# Substitutions in a minibinder directed at an Ogr/Delta-type zinc finger protein

The target is a bacterial zinc finger Ogr/Delta-type domain-containing protein.

Target sequence: MTKEESANCPHCGEQMLKWQPPPQNTWSEPFQYVCFNDDCSYYVEGWDYMEKTRKSKTSYRCRLNPRNNICDPIPVWTKHDLKDGIIE

Starting minibinder sequence: SLFEEIIKLFSSKNKNIVEIILAQLPGASKDTIENMIKFVKSWLKETKSEDEKKGLRILLRILEIALNN

Backbone model:
């Protein structure tokens, strides 16, 4: 059951959530998968990484495109960012 | 539109990042906006694309205006 309808985060293993991109967007898919696990190592370590490399209190979450299963970072500035796009 | 003018200056992967910044900006705290500015300034220093530099300068101005609201 690894069909396009579900995906687990490659970094923490938790189930990712379907997420709707912003209304003004150039994305090809109607939804993406995003890891919203606040304990995900990618997200947790991202805070330190971005402070060191960009001098910015920024992190990122894993965003997976269901068309090609490629994971790309999506920036966040609080743990609450992006959650209004979650599709129930 | 201003959105379309900015977005066309970025590669397809980088368009997504700019779209997220613009979408998160309404209602963002001053601390968040300050860190968005730091992120964009760092990106501006590193990019070699003249189109991206132009887009990032416009984005930076939008963020700076938002910071003062």

All structures and binding outcomes described here are computational predictions, and none comes from a laboratory assay.

## 1. Gln24 to Arg

Replacing Gln24, in the binder's second helix, with Arg leaves predicted affinity about the same. Gln rests against the target's Asp81, and Arg keeps that contact while adding a salt bridge. The charge pair may gain little because both partners must give up water to form it. The starting sequence remains the working design.

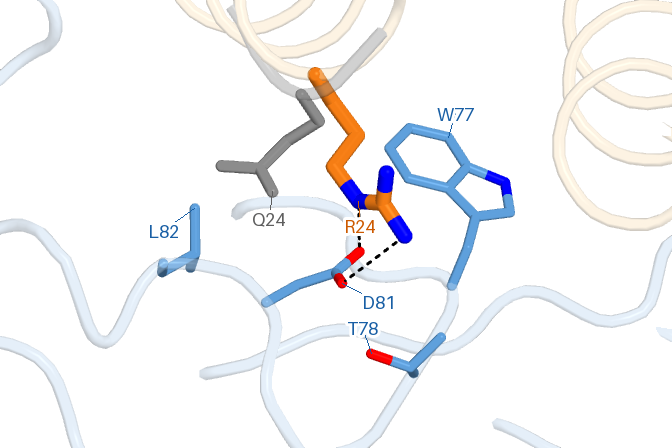
Gln24 to Arg near target Trp77, Asp81 and Leu82, with the old side chain gray, the new one orange and target residues blue. The close-ups each come from a single predicted structure, whose polar contacts are dashed; the text counts only contacts that most of the models share.

## 2. Phe39 to Ile

Computed binding is essentially unchanged when Phe39, in the binder's third helix, becomes Ile. The ring lies against target Met50 and Arg54, whereas Ile touches Met50, Ser56, Thr58 and Trp77. The binder's Gln24 also moves from target Asp81 to Trp77. One hydrophobic fit seems to be traded for a comparable one, and Phe stays.

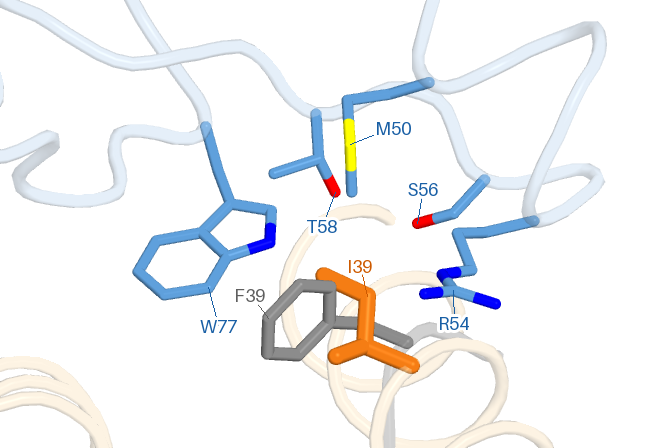
Phe39 to Ile among target Met50, Arg54, Ser56, Thr58 and Trp77.

## 3. Ala23 to Arg and Asn35 to Asp

With Ala23 to Arg in the second helix and Asn35 to Asp in the third, predicted affinity falls. Arg retains Ala's contact with target Pro22 and gains a salt bridge to Asp84. Asp, like Asn, hydrogen-bonds to Ser56 and the backbone of Lys57 in a target loop. These contacts do not explain the decline, which cannot be assigned to either substitution. Neither is kept.

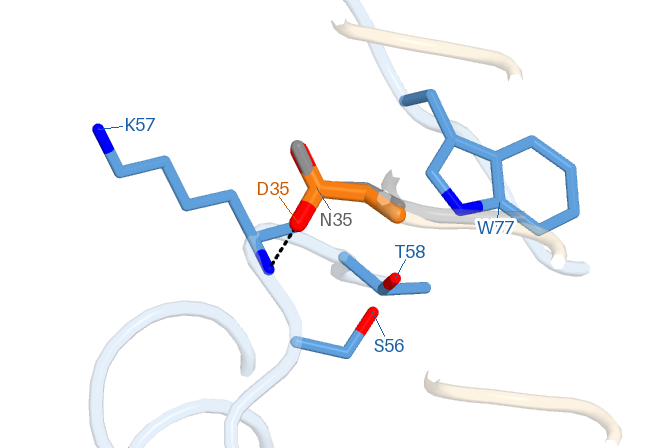
Asn35 to Asp beside target Ser56, Lys57, Thr58 and Trp77.

## 4. Asn16 to Phe

Asn16 to Phe, in the binder's second helix, makes little difference to predicted affinity. Asn touches and hydrogen-bonds to target Trp27. Phe gives up the bond but spreads across Trp27, Arg63, Pro73 and Ile74, so the broader packing may simply offset the lost polar interaction. The working design retains Asn.

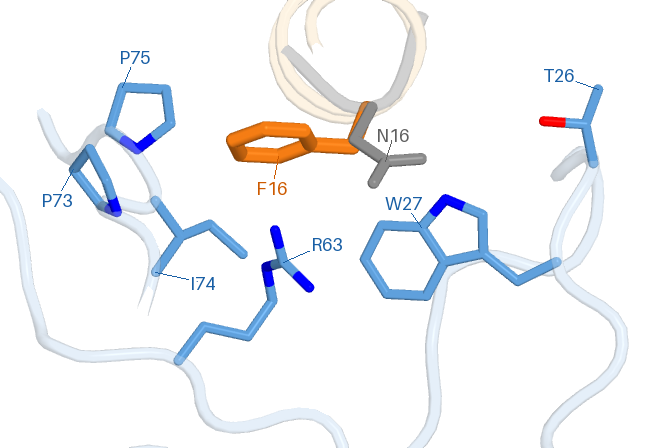
Asn16 to Phe near target Trp27, Arg63, Pro73 and Ile74.

## 5. Phe3 to Gln and Asn35 to Ser

Computed binding goes down in the mutant combining Phe3 to Gln, in the first helix, with Asn35 to Ser. Phe3 leans on the target's Gln24, and its polar replacement hydrogen-bonds to that residue's backbone instead. Ser35 preserves the bonds to target Ser56 and Lys57. Either lost aromatic packing or the shorter side chain at 35 could be responsible, and both substitutions are discarded.

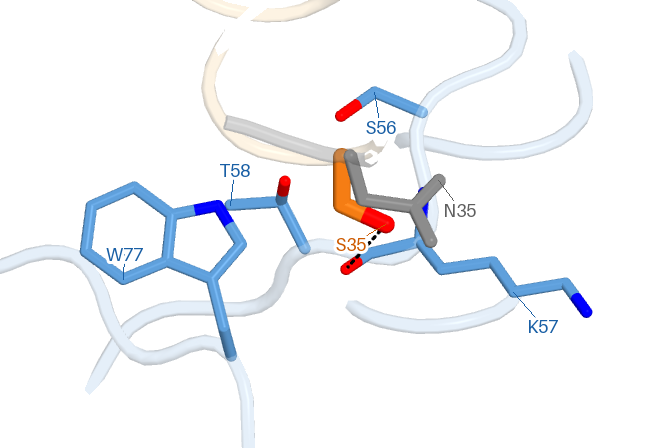
Asn35 to Ser with target Ser56, Lys57, Thr58 and Trp77.

## 6. Ile20 to Ala

Shortening Ile20 to Ala lowers predicted affinity. From the second helix, Ile reaches into a hydrophobic patch formed by target Trp19, Pro22, Ile74, Pro75 and Leu82, while Ala reaches only Ile74 and Pro75. The binder's Glu19 also loses its hydrogen bond to target Trp27, although the binder's Gln24 gains one to the Pro75 backbone. The likely cost is an underfilled patch, and Ile is retained.

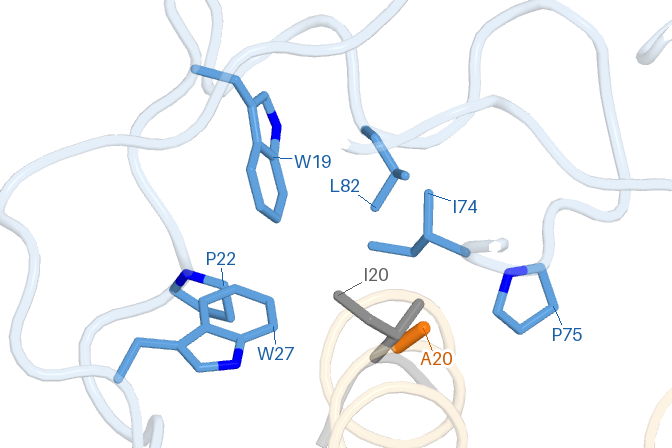
Ile20 to Ala facing target Trp19, Pro22, Ile74, Pro75 and Leu82.

## 7. Ala23 to Val

Predicted affinity is lower when the binder's Ala23 becomes Val. Both touch target Pro22, so the contacts offer no explanation. Val branches close to the backbone and suits a helix less well than Ala, which may matter here. Ala stays in the working design.

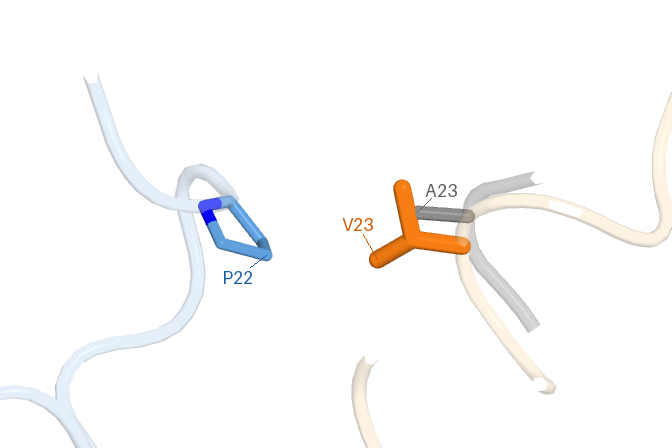
Ala23 to Val next to target Pro22.

## 8. Asn35 to Glu

Asn35 to Glu leaves computed binding roughly level. Glu maintains the binder's main-chain hydrogen bond to target Ser56, the bond to the Lys57 backbone and the contact with Lys57. A negative charge is thus tolerated beside this lysine-containing loop, though no salt bridge appears. Asn is kept.

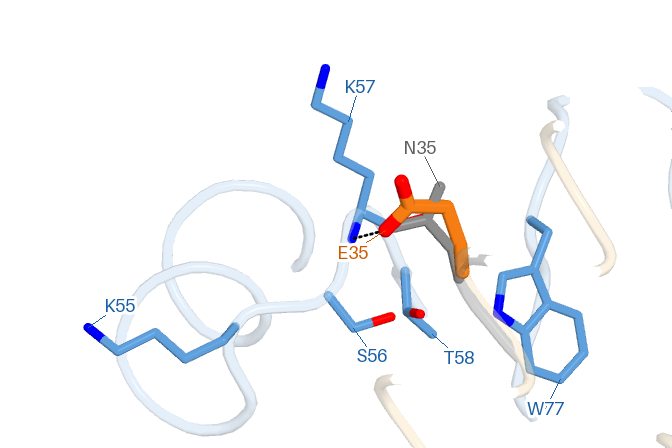
Asn35 to Glu alongside target Lys55, Ser56 and Lys57.

## 9. Glu46 to Tyr

Exchanging Glu46 for Tyr in the third helix has little effect on predicted affinity. Glu forms a salt bridge with target Arg54, whereas Tyr finds no lasting partner, and the hydrogen bond from binder Ser42 to Arg54 disappears too. These polar links appear to contribute little, perhaps because water readily replaces them. The working design is unchanged.

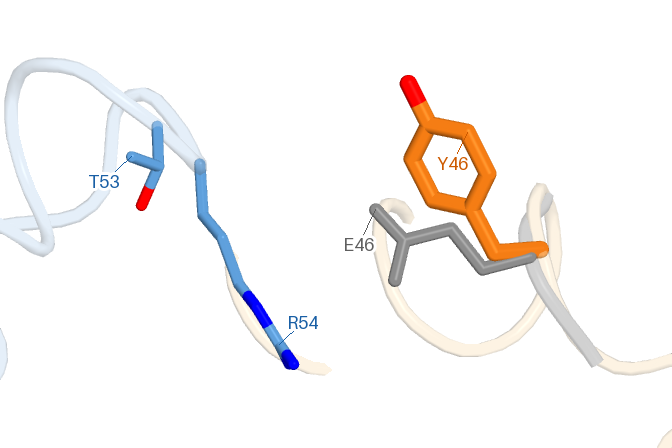
Glu46 to Tyr near target Thr53 and Arg54.

## 10. Ala23 to Arg and Asn35 to Thr

When Ala23 to Arg is paired with Asn35 to Thr, predicted affinity falls sharply. The binder cannot be placed reliably on the target, so the fate of its contacts with Pro22, Ser56 and Lys57 is unknown. Arg23 also occurs in mutant 3, where the decline is smaller. This hints that branched Thr suits position 35 less well than Asp, though neither is tested alone. The pair is dropped.

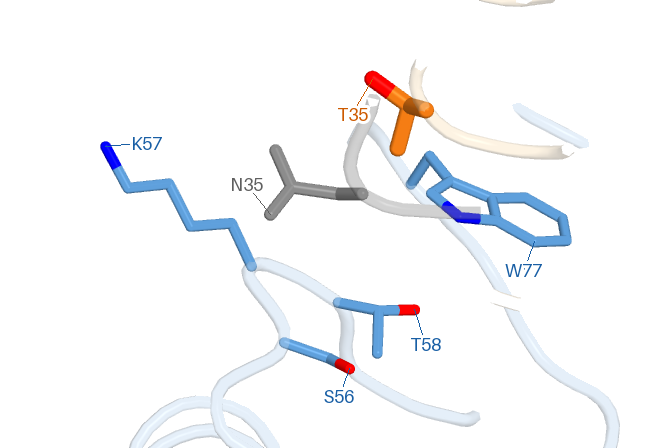
Asn35 to Thr, shown with target Ser56, Lys57, Thr58 and Trp77.

## 11. Asn35 to Tyr

Asn35 to Tyr alone sends computed binding far down. Tyr lies against target Ser56 and Lys57 and keeps the main-chain bond to Ser56, but the hydrogen bond to the Lys57 backbone is lost. The ring probably cannot take the geometry that Asn and Glu achieve against this loop. Asn remains in place.

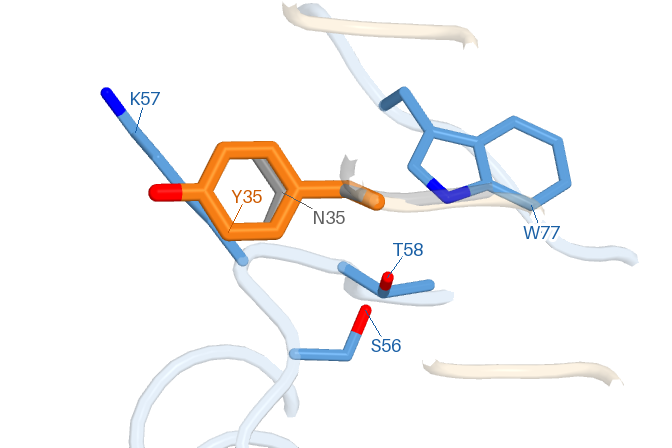
Asn35 to Tyr against target Ser56 and Lys57.

## 12. Phe3 to Gln and Asn16 to His

Predicted affinity holds about steady with Phe3 to Gln and Asn16 to His together. Gln3 again trades packing for a hydrogen bond to the backbone of target Gln24, while His16 touches target Trp27 without Asn's hydrogen bond. Since Gln3 is tolerated here, Ser35 becomes the likelier cause of the decline in mutant 5, unless His16 is compensating. Neither substitution is adopted.

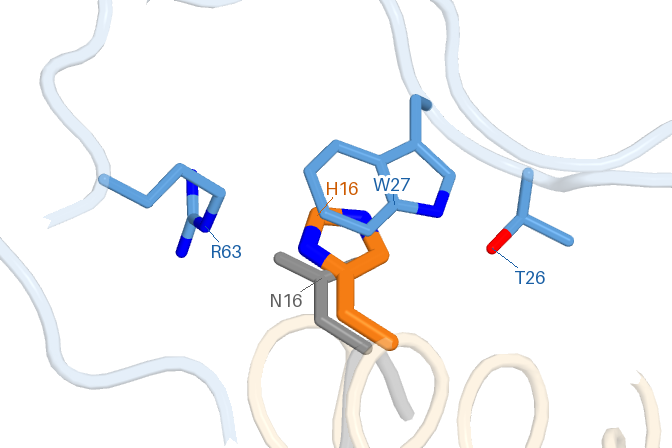
Asn16 to His beside target Thr26, Trp27 and Arg63.

## 13. Met36 to Leu

Changing Met36 to Leu in the third helix makes predicted affinity much lower. Both residues touch target Trp77, but their neighbors behave differently. Binder Ile20 and Gln24 gain contact with Trp77, Thr32 loses it, and Asn35 loses its hydrogen bonds to target Ser56 and Lys57. Branched Leu may seat the helix differently from slender, flexible Met, disturbing its hold on the loop. Met is retained.

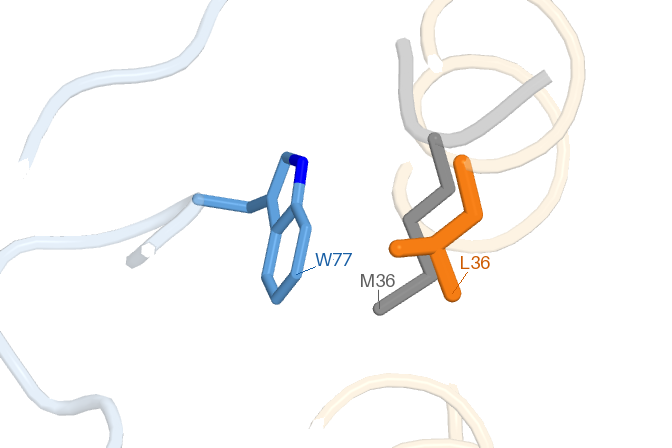
Met36 to Leu against target Trp77.

## 14. Phe3 to Leu and Glu19 to Ala

With Phe3 to Leu and Glu19 to Ala, predicted affinity rises. Leu3 keeps Phe's contact with the target's Gln24. Glu19, in the second helix, touches target Asn25 and hydrogen-bonds to Thr26 and Trp27, whereas Ala gives these up and rests against target Gln24. Binder Ile7 now meets that glutamine too, and Ser12 forms hydrogen bonds to Thr26, while Asn16 loses its bond to Trp27.

Removing a charged side chain may let this target loop settle more favorably against the binder, but the substitutions are not tested separately and share the credit. Both enter the working design.

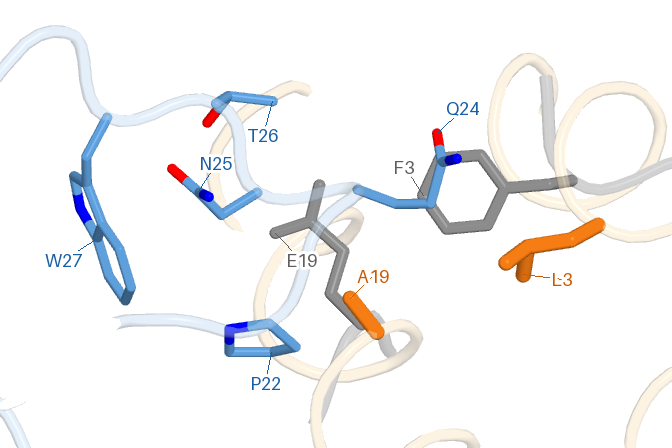
Glu19 to Ala and Phe3 to Leu near target Pro22, Gln24, Asn25, Thr26 and Trp27.

## 15. Ala19 to Glu and Asn35 to Ser

Against the new working design, Ala19 to Glu with Asn35 to Ser brings a large fall in computed binding. Glu19 regains its hydrogen bonds to target Thr26 and Trp27, and Asn16 its bond to Trp27, while binder Ile7 and Ser12 lose their new contacts. Ser35 makes the same contacts as Asn. The result fits a preference for Ala19, but Ser35 also accompanies the decline in mutant 5 and may contribute. Ala19 and Asn35 stay.

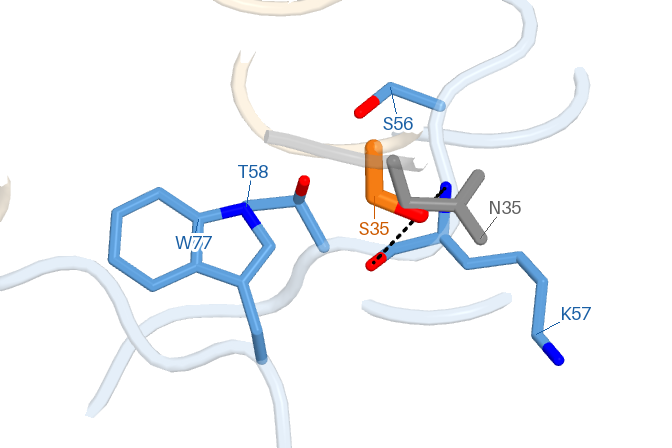
Asn35 to Ser facing target Ser56, Lys57, Thr58 and Trp77.

## 16. Met36 to Asn

Predicted affinity falls steeply when Met36 becomes Asn. The amide still touches target Trp77 and adds a hydrogen bond to it, but binder Ile17 loses contact with target Pro75, and Ile20 with Trp19 and Pro75. As with Leu, the effects spread beyond the substituted residue. Met's length and shape therefore seem to matter as well as its hydrophobicity, and it is kept.

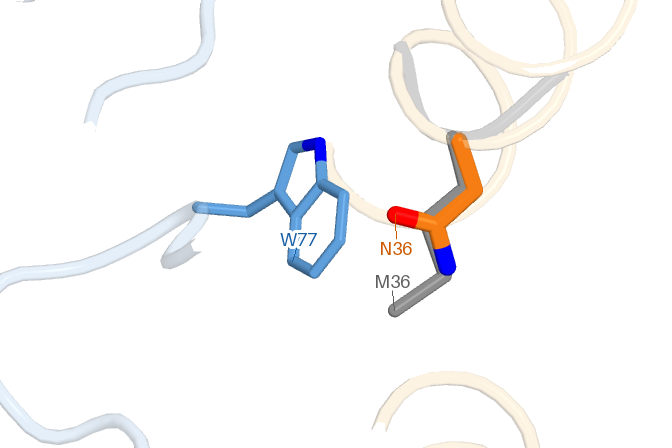
Met36 to Asn next to target Trp77.

## 17. Phe39 to Tyr

Computed binding goes up with Phe39 to Tyr. In the current working design, Phe sits against target Met50, Thr58 and Trp77. Tyr keeps these partners and extends to Pro75, which binder Ile20 no longer touches. No new hydrogen bond appears, so the gain plausibly comes from the longer side chain filling the site more fully than Phe or Ile. Tyr39 is carried forward.

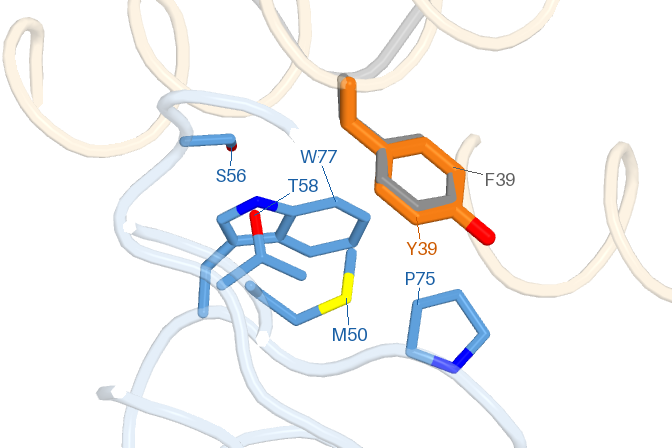
Phe39 to Tyr among target Met50, Thr58, Pro75 and Trp77.

## The final design and what the target favors

Mutant 17 is the best design overall, carrying Phe3 to Leu, Glu19 to Ala and Phe39 to Tyr. Its predicted affinity is far higher than that of the starting design, and its interface is modelled with confidence.

Final sequence: SLLEEIIKLFSSKNKNIVAIILAQLPGASKDTIENMIKYVKSWLKETKSEDEKKGLRILLRILEIALNN

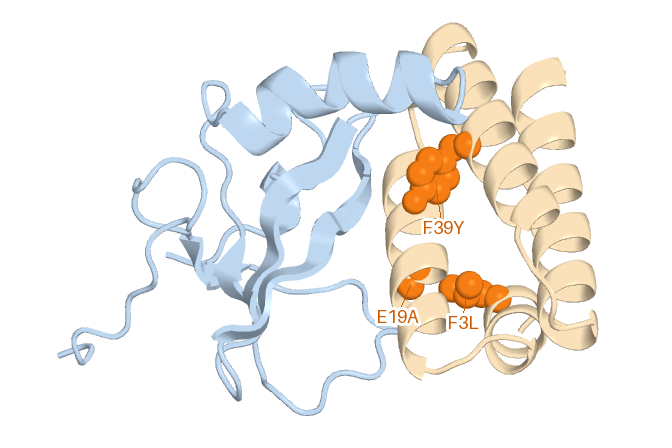
The final complex, with the target pale blue, the binder pale orange and side chains that differ from the start shown as orange spheres.

The predictions favor a closely fitted hydrophobic center presented by the binder's second and third helices. Position 20 needs a side chain as substantial as Ile to cover target Trp19, Pro22, Ile74 and Leu82. Position 36 favors Met against target Trp77, which binder Ile21, Gln24 and Thr32 also surround. At position 39, Tyr does best, spanning target Met50, Thr58, Pro75 and Trp77.

Around this center, binder position 35 favors Asn or Glu, polar residues that bond to the backbone of target Lys57. Small residues are preferred toward the target loop from Pro22 to Trp27, with Ala at 23 and, together with Leu3, Ala at 19. Binder positions 16, 24 and 46 tolerate the replacements tried, and adding or removing a salt bridge at the latter two barely changes computed binding.

The predictions argue against Ala at 20, Val at 23, Tyr at 35, and Leu or Asn at 36. Arg at 23, and Asp, Ser or Thr at 35, also warrant caution, although they are tested only in combinations.